A phenylalanine on a helix, with lysines nearby and a loop carrying aspartate and serine just beyond, marks the site considered here. The target is a hydrogenase maturation protease from Thermoplasmata, and the binder is a nanobody (VHH).

Target sequence: MSSFAVVGLGNPLRGDDGVGIVLIERLRECSVKLPRGVEILDGGTGGLGLVHVFSRFETIIVVDAVDFGGKPGAYRFFKLDEVESFSSDNVLSSHEDDFLKVLSFFKKLDSSPKKVFVFGVQPKSVSYGMKLSSEVEERVGFLVDELIKKVTSVFS

Starting nanobody: DVQLVESGGGVVQPGGSLRLSCVASGYTSGLLYMGWYRQAPGKEREKVAHIILSYHTEYADSAKGRFTISRDESKNTVYLQMNSLRPEDTAAYYCRAVDFENGPDYWGQGTLVTVSS

Backbone model:
């Protein structure tokens, strides 16, 4: 069975670190715009939740805050096979340790190949706070539209 | 360390059934993946089935519909129920476990299954 998930990661109590959760919540509101069979999941801050997702789905888009040195609210979309080029100079969000553990775990397994992508949004601030920064917040609508395009493109 | 001990192998007629068991001991709390592999004489080792988080299962095409993997966490045991056995299922069967925290692969010593007419 071919299966497709969009998984938001983040901590809504840590400012822009919650952007992944905000985006997938907005994506659920627009689910009619997505291909049939795309599941939208809240992965919390990673860890065992991601093991569950990686075990169930062959294609996975992870939506998360990623510090790639861009302007707040900018995004990058990339396939995770290329993450090895990000090892020392590209720090993922505060969830990267759990994310990397899951990747390492599944690389050891003799399981069906997986396609893993990251939709990474540049944060301004991940300090304590229940709201996105104004810079990231004002781009949420645009980011949701871009995410829909990427999901549709990867699905086809 | 983790030790895996297989049992349940033997000689059986074509069409018969066997249930293999693999008991894990030692520090088992991080073993999220457990699987059964087999190696026939002169062939490379191949995956037969695996189970992740005690419920996510995957089977080789050769095993689908005939074999069932399951895990009893209370006994630290993984099973392979093998039905409708054929001569080409003759092999040494090995249990494998993989630790989530990036530990080494663990392998059992194997149990021999012979299907002969």
């Amino acid at each position: 069975m071919s299966s497709f998930a969009v998984v938001g990661l983040g901590n809504p109590l840590r400012g822009d670190d919650g952007v992944g959760i905000v985006l997938i919540e907005r994506l659920r509101e627009c689910s009619v715009k997505l291909p049939r069979g795309v599941e939208i999941l809240d992965g919390g801050t990673g860890g065992l939740g991601l093991v569950h997702v990686f075990s169930r789905f062959e294609t996975i888009i992870v939506v998360d805050a990623v510090d790639f040195g861009g302007k707040p609210g900018a995004y990058r979309f990339f396939k995770l096979d290329e993450v090895e080029s990000f090892s020392s100079d590209n720090v993922l969000s505060s969830h990267e340790d759990d994310f990397l553990k899951v990747l390492s775990f599944f690389k050891k397994l003799d399981s069906s190949p997986k396609k893993v992508f990251v939709f990474g949004v540049q944060p301004k601030s991940v300090s304590y706070g229940m709201k996105l920064s104004s810079e990231v917040e004002e781009r949420v609508g645009f980011l949701v539209d871009e995410l829909i395009k990427k999901v549709t493109s990867v699905f086809s | 360390d983790v030790q895996l001990v297989e049992s349940g192998g033997g000689v059986v007629q074509p069409g018969g059934s066997l249930r293999l068991s693999c008991v894990a001991s030692g520090y088992t709390s991080g073993l999220l993946y457990m699987g059964w592999y087999r190696q026939a004489p002169g062939k490379e080792r191949e995956k037969v089935a695996h189970i992740i988080l005690s419920y996510h299962t995957e089977y080789a095409d050769s095993a689908k519909g005939r074999f069932t993997i399951s895990r009893d966490e209370s006994k630290n045991t993984v099973y392979l129920q093998m039905n409708s056995l054929r001569p080409e299922d003759t092999a040494a069967y090995y249990c494998r476990a993989v630790d989530f925290e990036n530990g080494p692969d663990y392998w059992g010593q194997g149990t021999l299954v012979t299907v002969s007419s």

All structures and outcomes here are computed predictions, not measurements, and real binding may differ. Residues are numbered sequentially along each chain, not by an antibody scheme.

At the start, the nanobody's CDR1 and CDR3 loops meet that phenylalanine, target F105, while CDR2 reaches target H52 and the framework touches target D110. Each design is compared with its parent, the best design so far, and mutations are carried forward only when they improve on it.

What is the effect of R96L in the nanobody's CDR3?

Result: The mutation is predicted to be strongly deleterious. In the parent, R96 forms a salt bridge with target D110 and a hydrogen bond to the backbone of target K108. A leucine side chain can make neither, which may be why the variant cannot be placed reliably on the target.

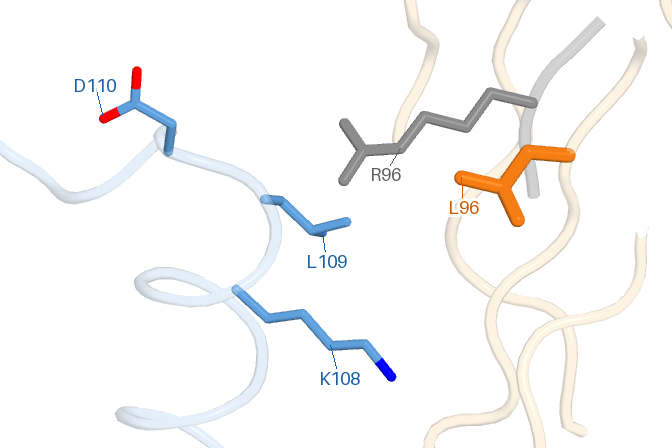
R96L, with the old side chain in gray, the new one in orange, and target K108, L109 and D110 in blue. Here and below, any dashes link polar atoms that lie close in one sampled model; the discussion ignores those that don't recur across predictions.

How does R96Y, at the same position, compare with the parent?

Result: It is predicted to bind much more weakly, and its binding mode is uncertain. Tyrosine is large and can donate a hydrogen bond, but has no positive charge to offer target D110. Together, the two replacements suggest that arginine's charge and reach matter more than bulk.

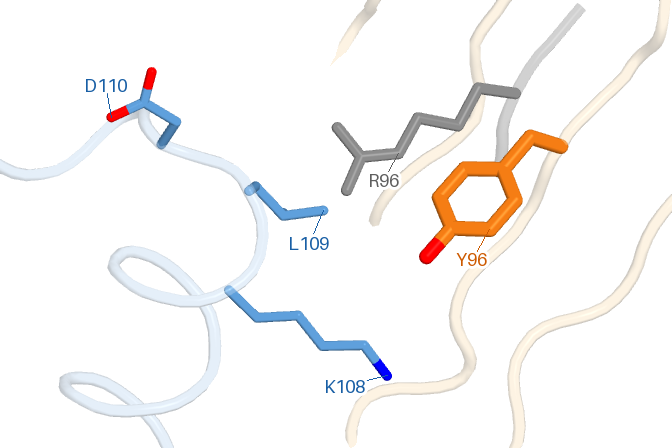
R96Y beside target K108, L109 and D110.

What follows from N102I in CDR3?

Result: The calculation disfavors it. N102 only grazes target S104 and K108, and no dependable complex emerges with isoleucine, so the contacts explain little. One possibility is that a branched, nonpolar residue suits the shape of this loop less well than asparagine.

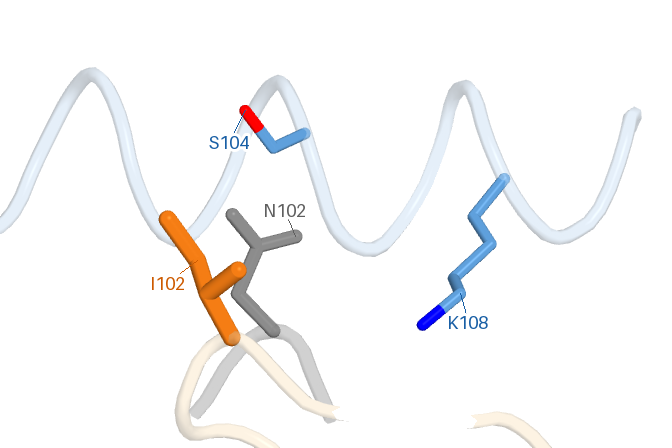
N102I near target S104 and K108.

What happens when D99N removes a negative charge from CDR3?

Result: The mutation is predicted to be neutral. Aspartate and asparagine both make only glancing contact with target F105 and K108, so the charge appears dispensable. Neighboring binder V98 stops resting against target K108, at no evident cost.

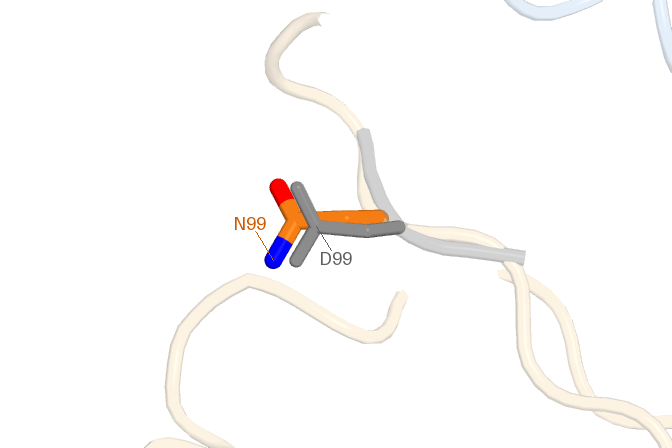
D99N, with no target residue close enough to be drawn.

How does a design with both F100E and E101D in CDR3 fare?

Result: It is strongly disfavored, with no trustworthy placement on the target. In the parent, F100 nestles among target V51, K101, V102 and F105, while binder E101 forms a salt bridge with target K101. Glutamate would bring charge into a largely nonpolar patch, and the shorter aspartate might not reach the lysine. Either or both could be responsible.

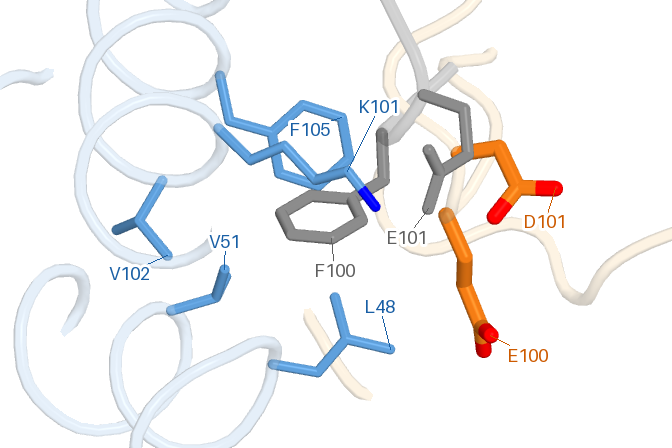
F100E and E101D with target L48, V51, K101, V102 and F105.

What does Y33I do in CDR1?

Result: Much weaker binding is predicted. Y33 lies against target F105 and L109, whereas the isoleucine variant has no well-defined bound arrangement. A shorter, branched side chain probably cannot cover these hydrophobic residues as the tyrosine ring does.

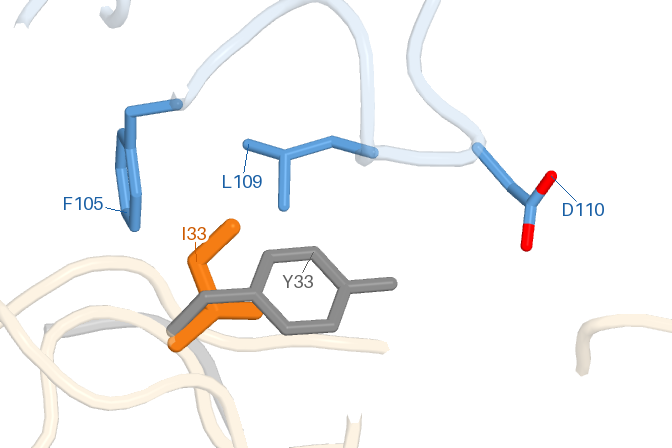
Y33I, laid onto the parent's pose, with target F105, L109 and D110.

What is expected of F100L, which trades a CDR3 ring for an aliphatic side chain?

Result: It is predicted to be deleterious. Leucine keeps the nonpolar character suited to target V51, V102 and F105, but offers less surface than phenylalanine. Its own contacts cannot be assigned with confidence, though the outcome suggests that this patch needs size or aromatic shape as well as hydrophobicity.

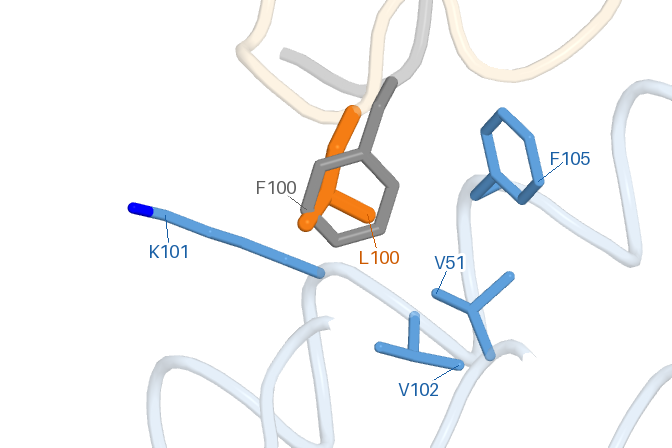
F100L among target V51, K101, V102 and F105.

How does H56Y in CDR2, together with G103L in CDR3, affect the design?

Result: The pair is predicted to be beneficial, and this design becomes the parent. Y56 keeps histidine's hydrogen bond to target H52 and its contacts with target S55 and R56, and adds packing against H52. L103 keeps glycine's backbone hydrogen bond to target K108 while laying a side chain over target S104 and F105.

Elsewhere, binder Y37 loses its hydrogen bond and packing with target D110, and binder K47 no longer packs there. The added surface contact plausibly outweighs these losses, but neither mutation can be credited alone.

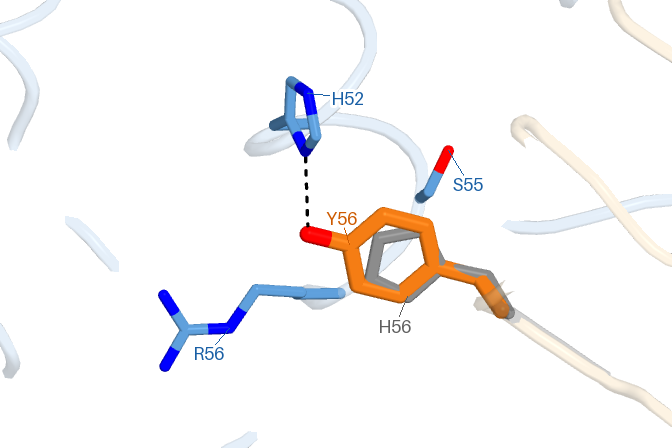
H56Y beside target H52, S55 and R56.

What happens when L103Y puts a ring at that CDR3 position?

Result: The design is predicted to bind more weakly. Tyrosine retains leucine's contacts with target S104, F105 and K108, and also leans on target K101 and hydrogen bonds to its backbone. These gains do not explain the outcome, and they show that extra contacts need not improve a design.

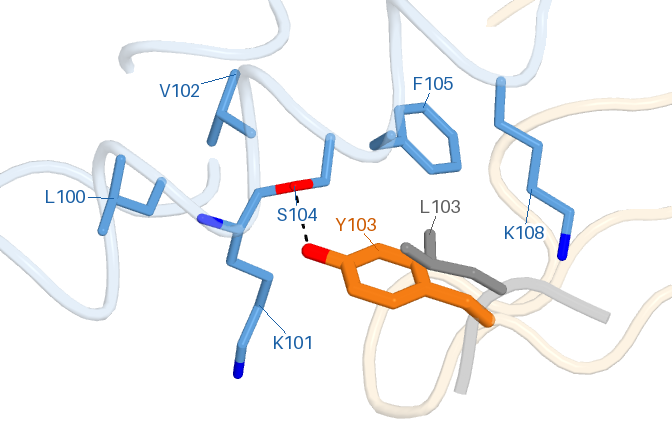
L103Y with target residues including K101, S104, F105 and K108.

What does the charge reversal E58K do in CDR2?

Result: The calculation shows no clear preference. In this parent, binder E58 only skims target S111 and S112, and lysine finds no lasting partner. Binder K47 meanwhile gains hydrogen bonds to target S111 and the backbone of target L109. The charge at position 58 seems to matter little here.

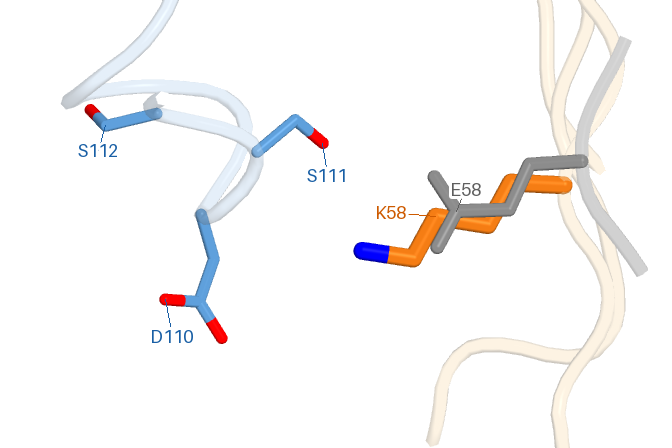
E58K near target D110, S111 and S112.

How do Y33F in CDR1 and F100Q in CDR3 perform together?

Result: They are predicted to be strongly deleterious, leaving the geometry of the complex in doubt. Y33F removes the hydroxyl from the ring that meets target F105 and L109, while F100Q offers a polar amide to the patch around target V51 and V102. The earlier changes at position 100 make glutamine a plausible cause, but the effect of Y33F is not isolated.

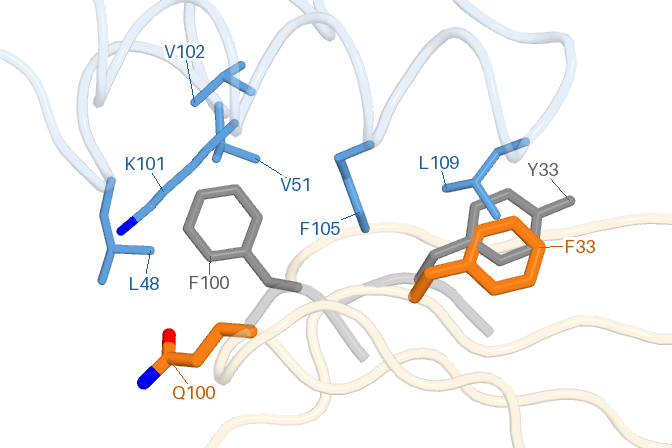
Y33F and F100Q with target L48, V51, K101, V102, F105 and L109.

What is the effect of Y56T in CDR2?

Result: It is predicted to be neutral, so tyrosine stays. Threonine gives up the contacts with target H52 and R56, but still touches target S55 and now hydrogen bonds to it. Binder I52 also comes against that serine. A small polar residue apparently compensates for the ring through different interactions.

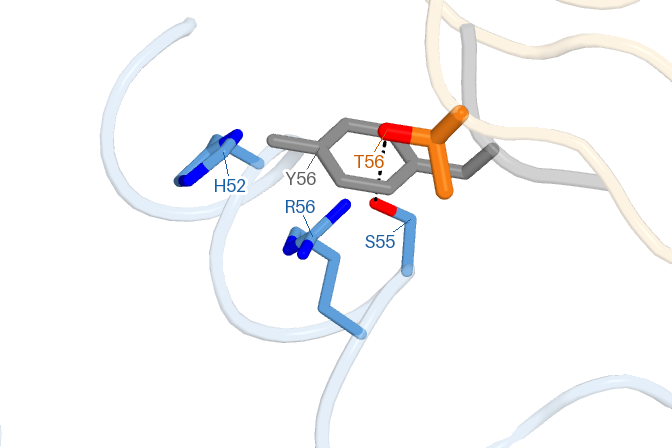
Y56T beside target H52, S55 and R56.

How does the design respond to D105Q in CDR3?

Result: The calculation strongly disfavors it. Binder D105 forms a salt bridge with target K108, and with glutamine the nanobody has no convincing position on the target. An amide can hydrogen bond but cannot balance the lysine's charge, which suggests that the ion pair is important.

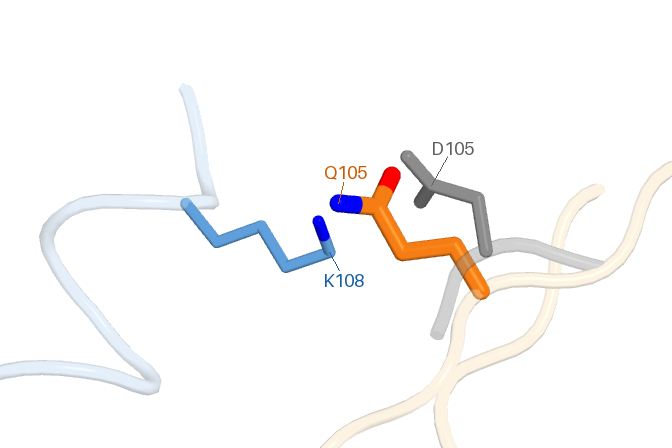
D105Q, laid onto the parent's pose, with target K108.

What happens when Y33W enlarges the ring in CDR1?

Result: Weaker binding is predicted. Tryptophan meets target F105 and L109 as tyrosine does, but binder L32 loses its contact with target V51. The larger ring may displace its neighbor. Taken with Y33I, this points to a position sensitive to both size and shape.

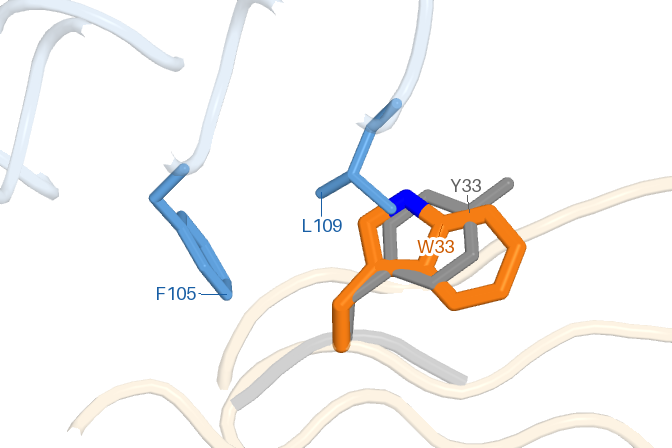
Y33W against target F105 and L109.

What does S29P do in CDR1?

Result: Predicted binding is essentially unchanged. Neither serine nor proline makes persistent contact with the target, and the loop appears to tolerate proline's more restricted backbone at this point.

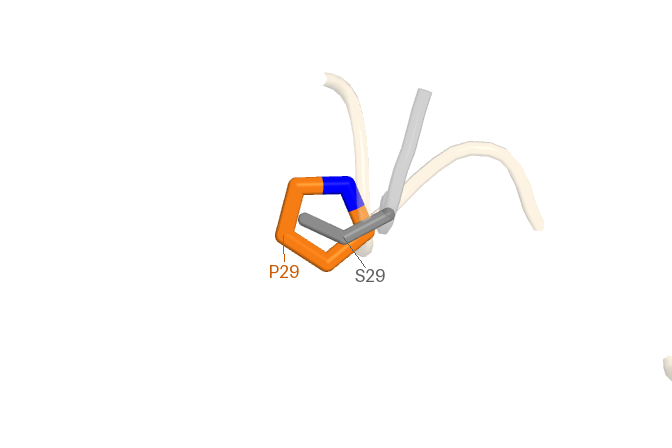
S29P, with no target residue near enough to be shown.

How does P104S in CDR3 compare with the parent?

Result: It is favored by the calculation and is carried forward. Proline and serine alike only brush target K108, and binder L103 loses its backbone hydrogen bond to that lysine, so the contacts do not account for the gain. Removing proline may let the loop settle with less strain.

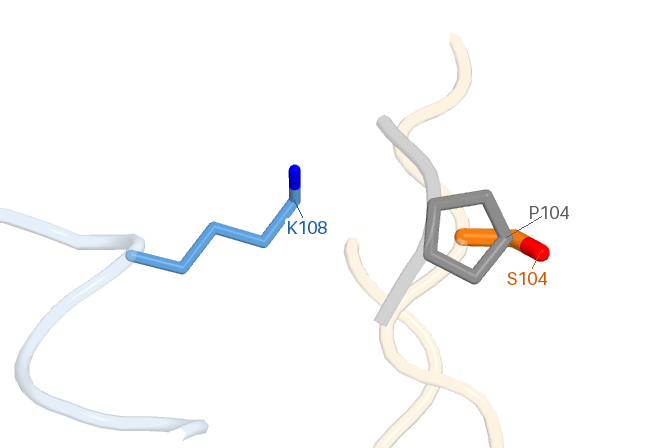
P104S near target K108.

What is the effect of Y55E in CDR2?

Result: The design is predicted to bind more tightly and becomes the parent. Although Y55 engages target H52 in the starting design, it has no consistent contact by this stage, and glutamate touches H52 only lightly. Elsewhere, binder K47 gains packing against target D110, as do binder H50 and E58 against target S111. The benefit may therefore be indirect, arising from closer seating on the target's loop.

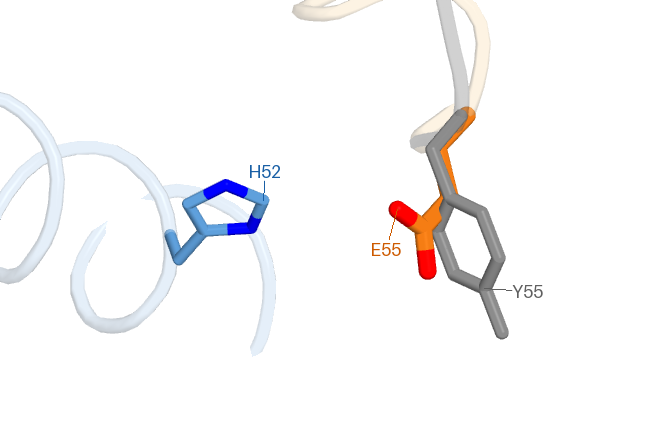
Y55E near target H52.

What happens when Y56R brings a positive charge into CDR2?

Result: The mutation is predicted to be deleterious. Arginine keeps contact with target S55 but leaves H52 and R56. It instead forms a salt bridge with the target's E58 and hydrogen bonds to the backbone of target F54 and to both backbone and side chain of target S111. Meanwhile, binder K47 loses packing against target D110, and the binder's own E58 loses packing against target S111 and S112. Since threonine leaves H52 without penalty, disturbance along this target loop is the likelier cause.

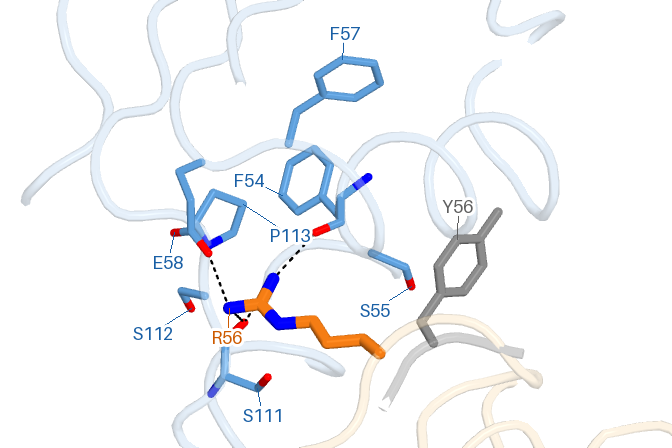
Y56R with target residues including F54, S55, E58, S111 and S112.

The best design overall carries Y55E, H56Y, G103L and P104S. The calculation strongly favors it over the start, although its predicted interface is only moderately confident.

Final nanobody: DVQLVESGGGVVQPGGSLRLSCVASGYTSGLLYMGWYRQAPGKEREKVAHIILSEYTEYADSAKGRFTISRDESKNTVYLQMNSLRPEDTAAYYCRAVDFENLSDYWGQGTLVTVSS

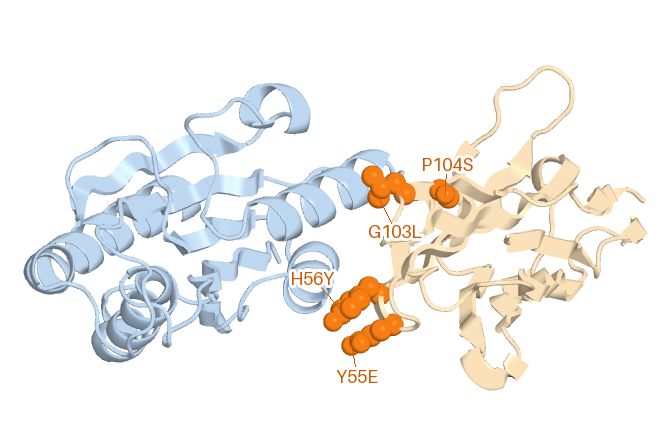
The whole final complex, with the target in pale blue, the binder in pale orange and the side chains that differ from the start as orange spheres.

The predictions favor a binder that covers the hydrophobic surface around target V51, F105 and L109 with well-fitted side chains: tyrosine at binder position 33, phenylalanine at 100 and leucine rather than tyrosine at 103, alongside binder L32 and V98. Beside this surface they favor complementary charges, with binder R96 facing target D110 and binder D105 facing target K108. Binder E101 also pairs with target K101, though its contribution is not tested alone.

In CDR2, the calculation accepts tyrosine or threonine at 56 and prefers glutamate to tyrosine at 55. In CDR3, it prefers asparagine to isoleucine at 102 and serine to proline at 104, even though both positions have little target contact. The changes to avoid, on these predictions, are removing the charge at 96 or 105, making 100 smaller or polar, replacing the ring at 33 with isoleucine or tryptophan, and placing arginine at 56.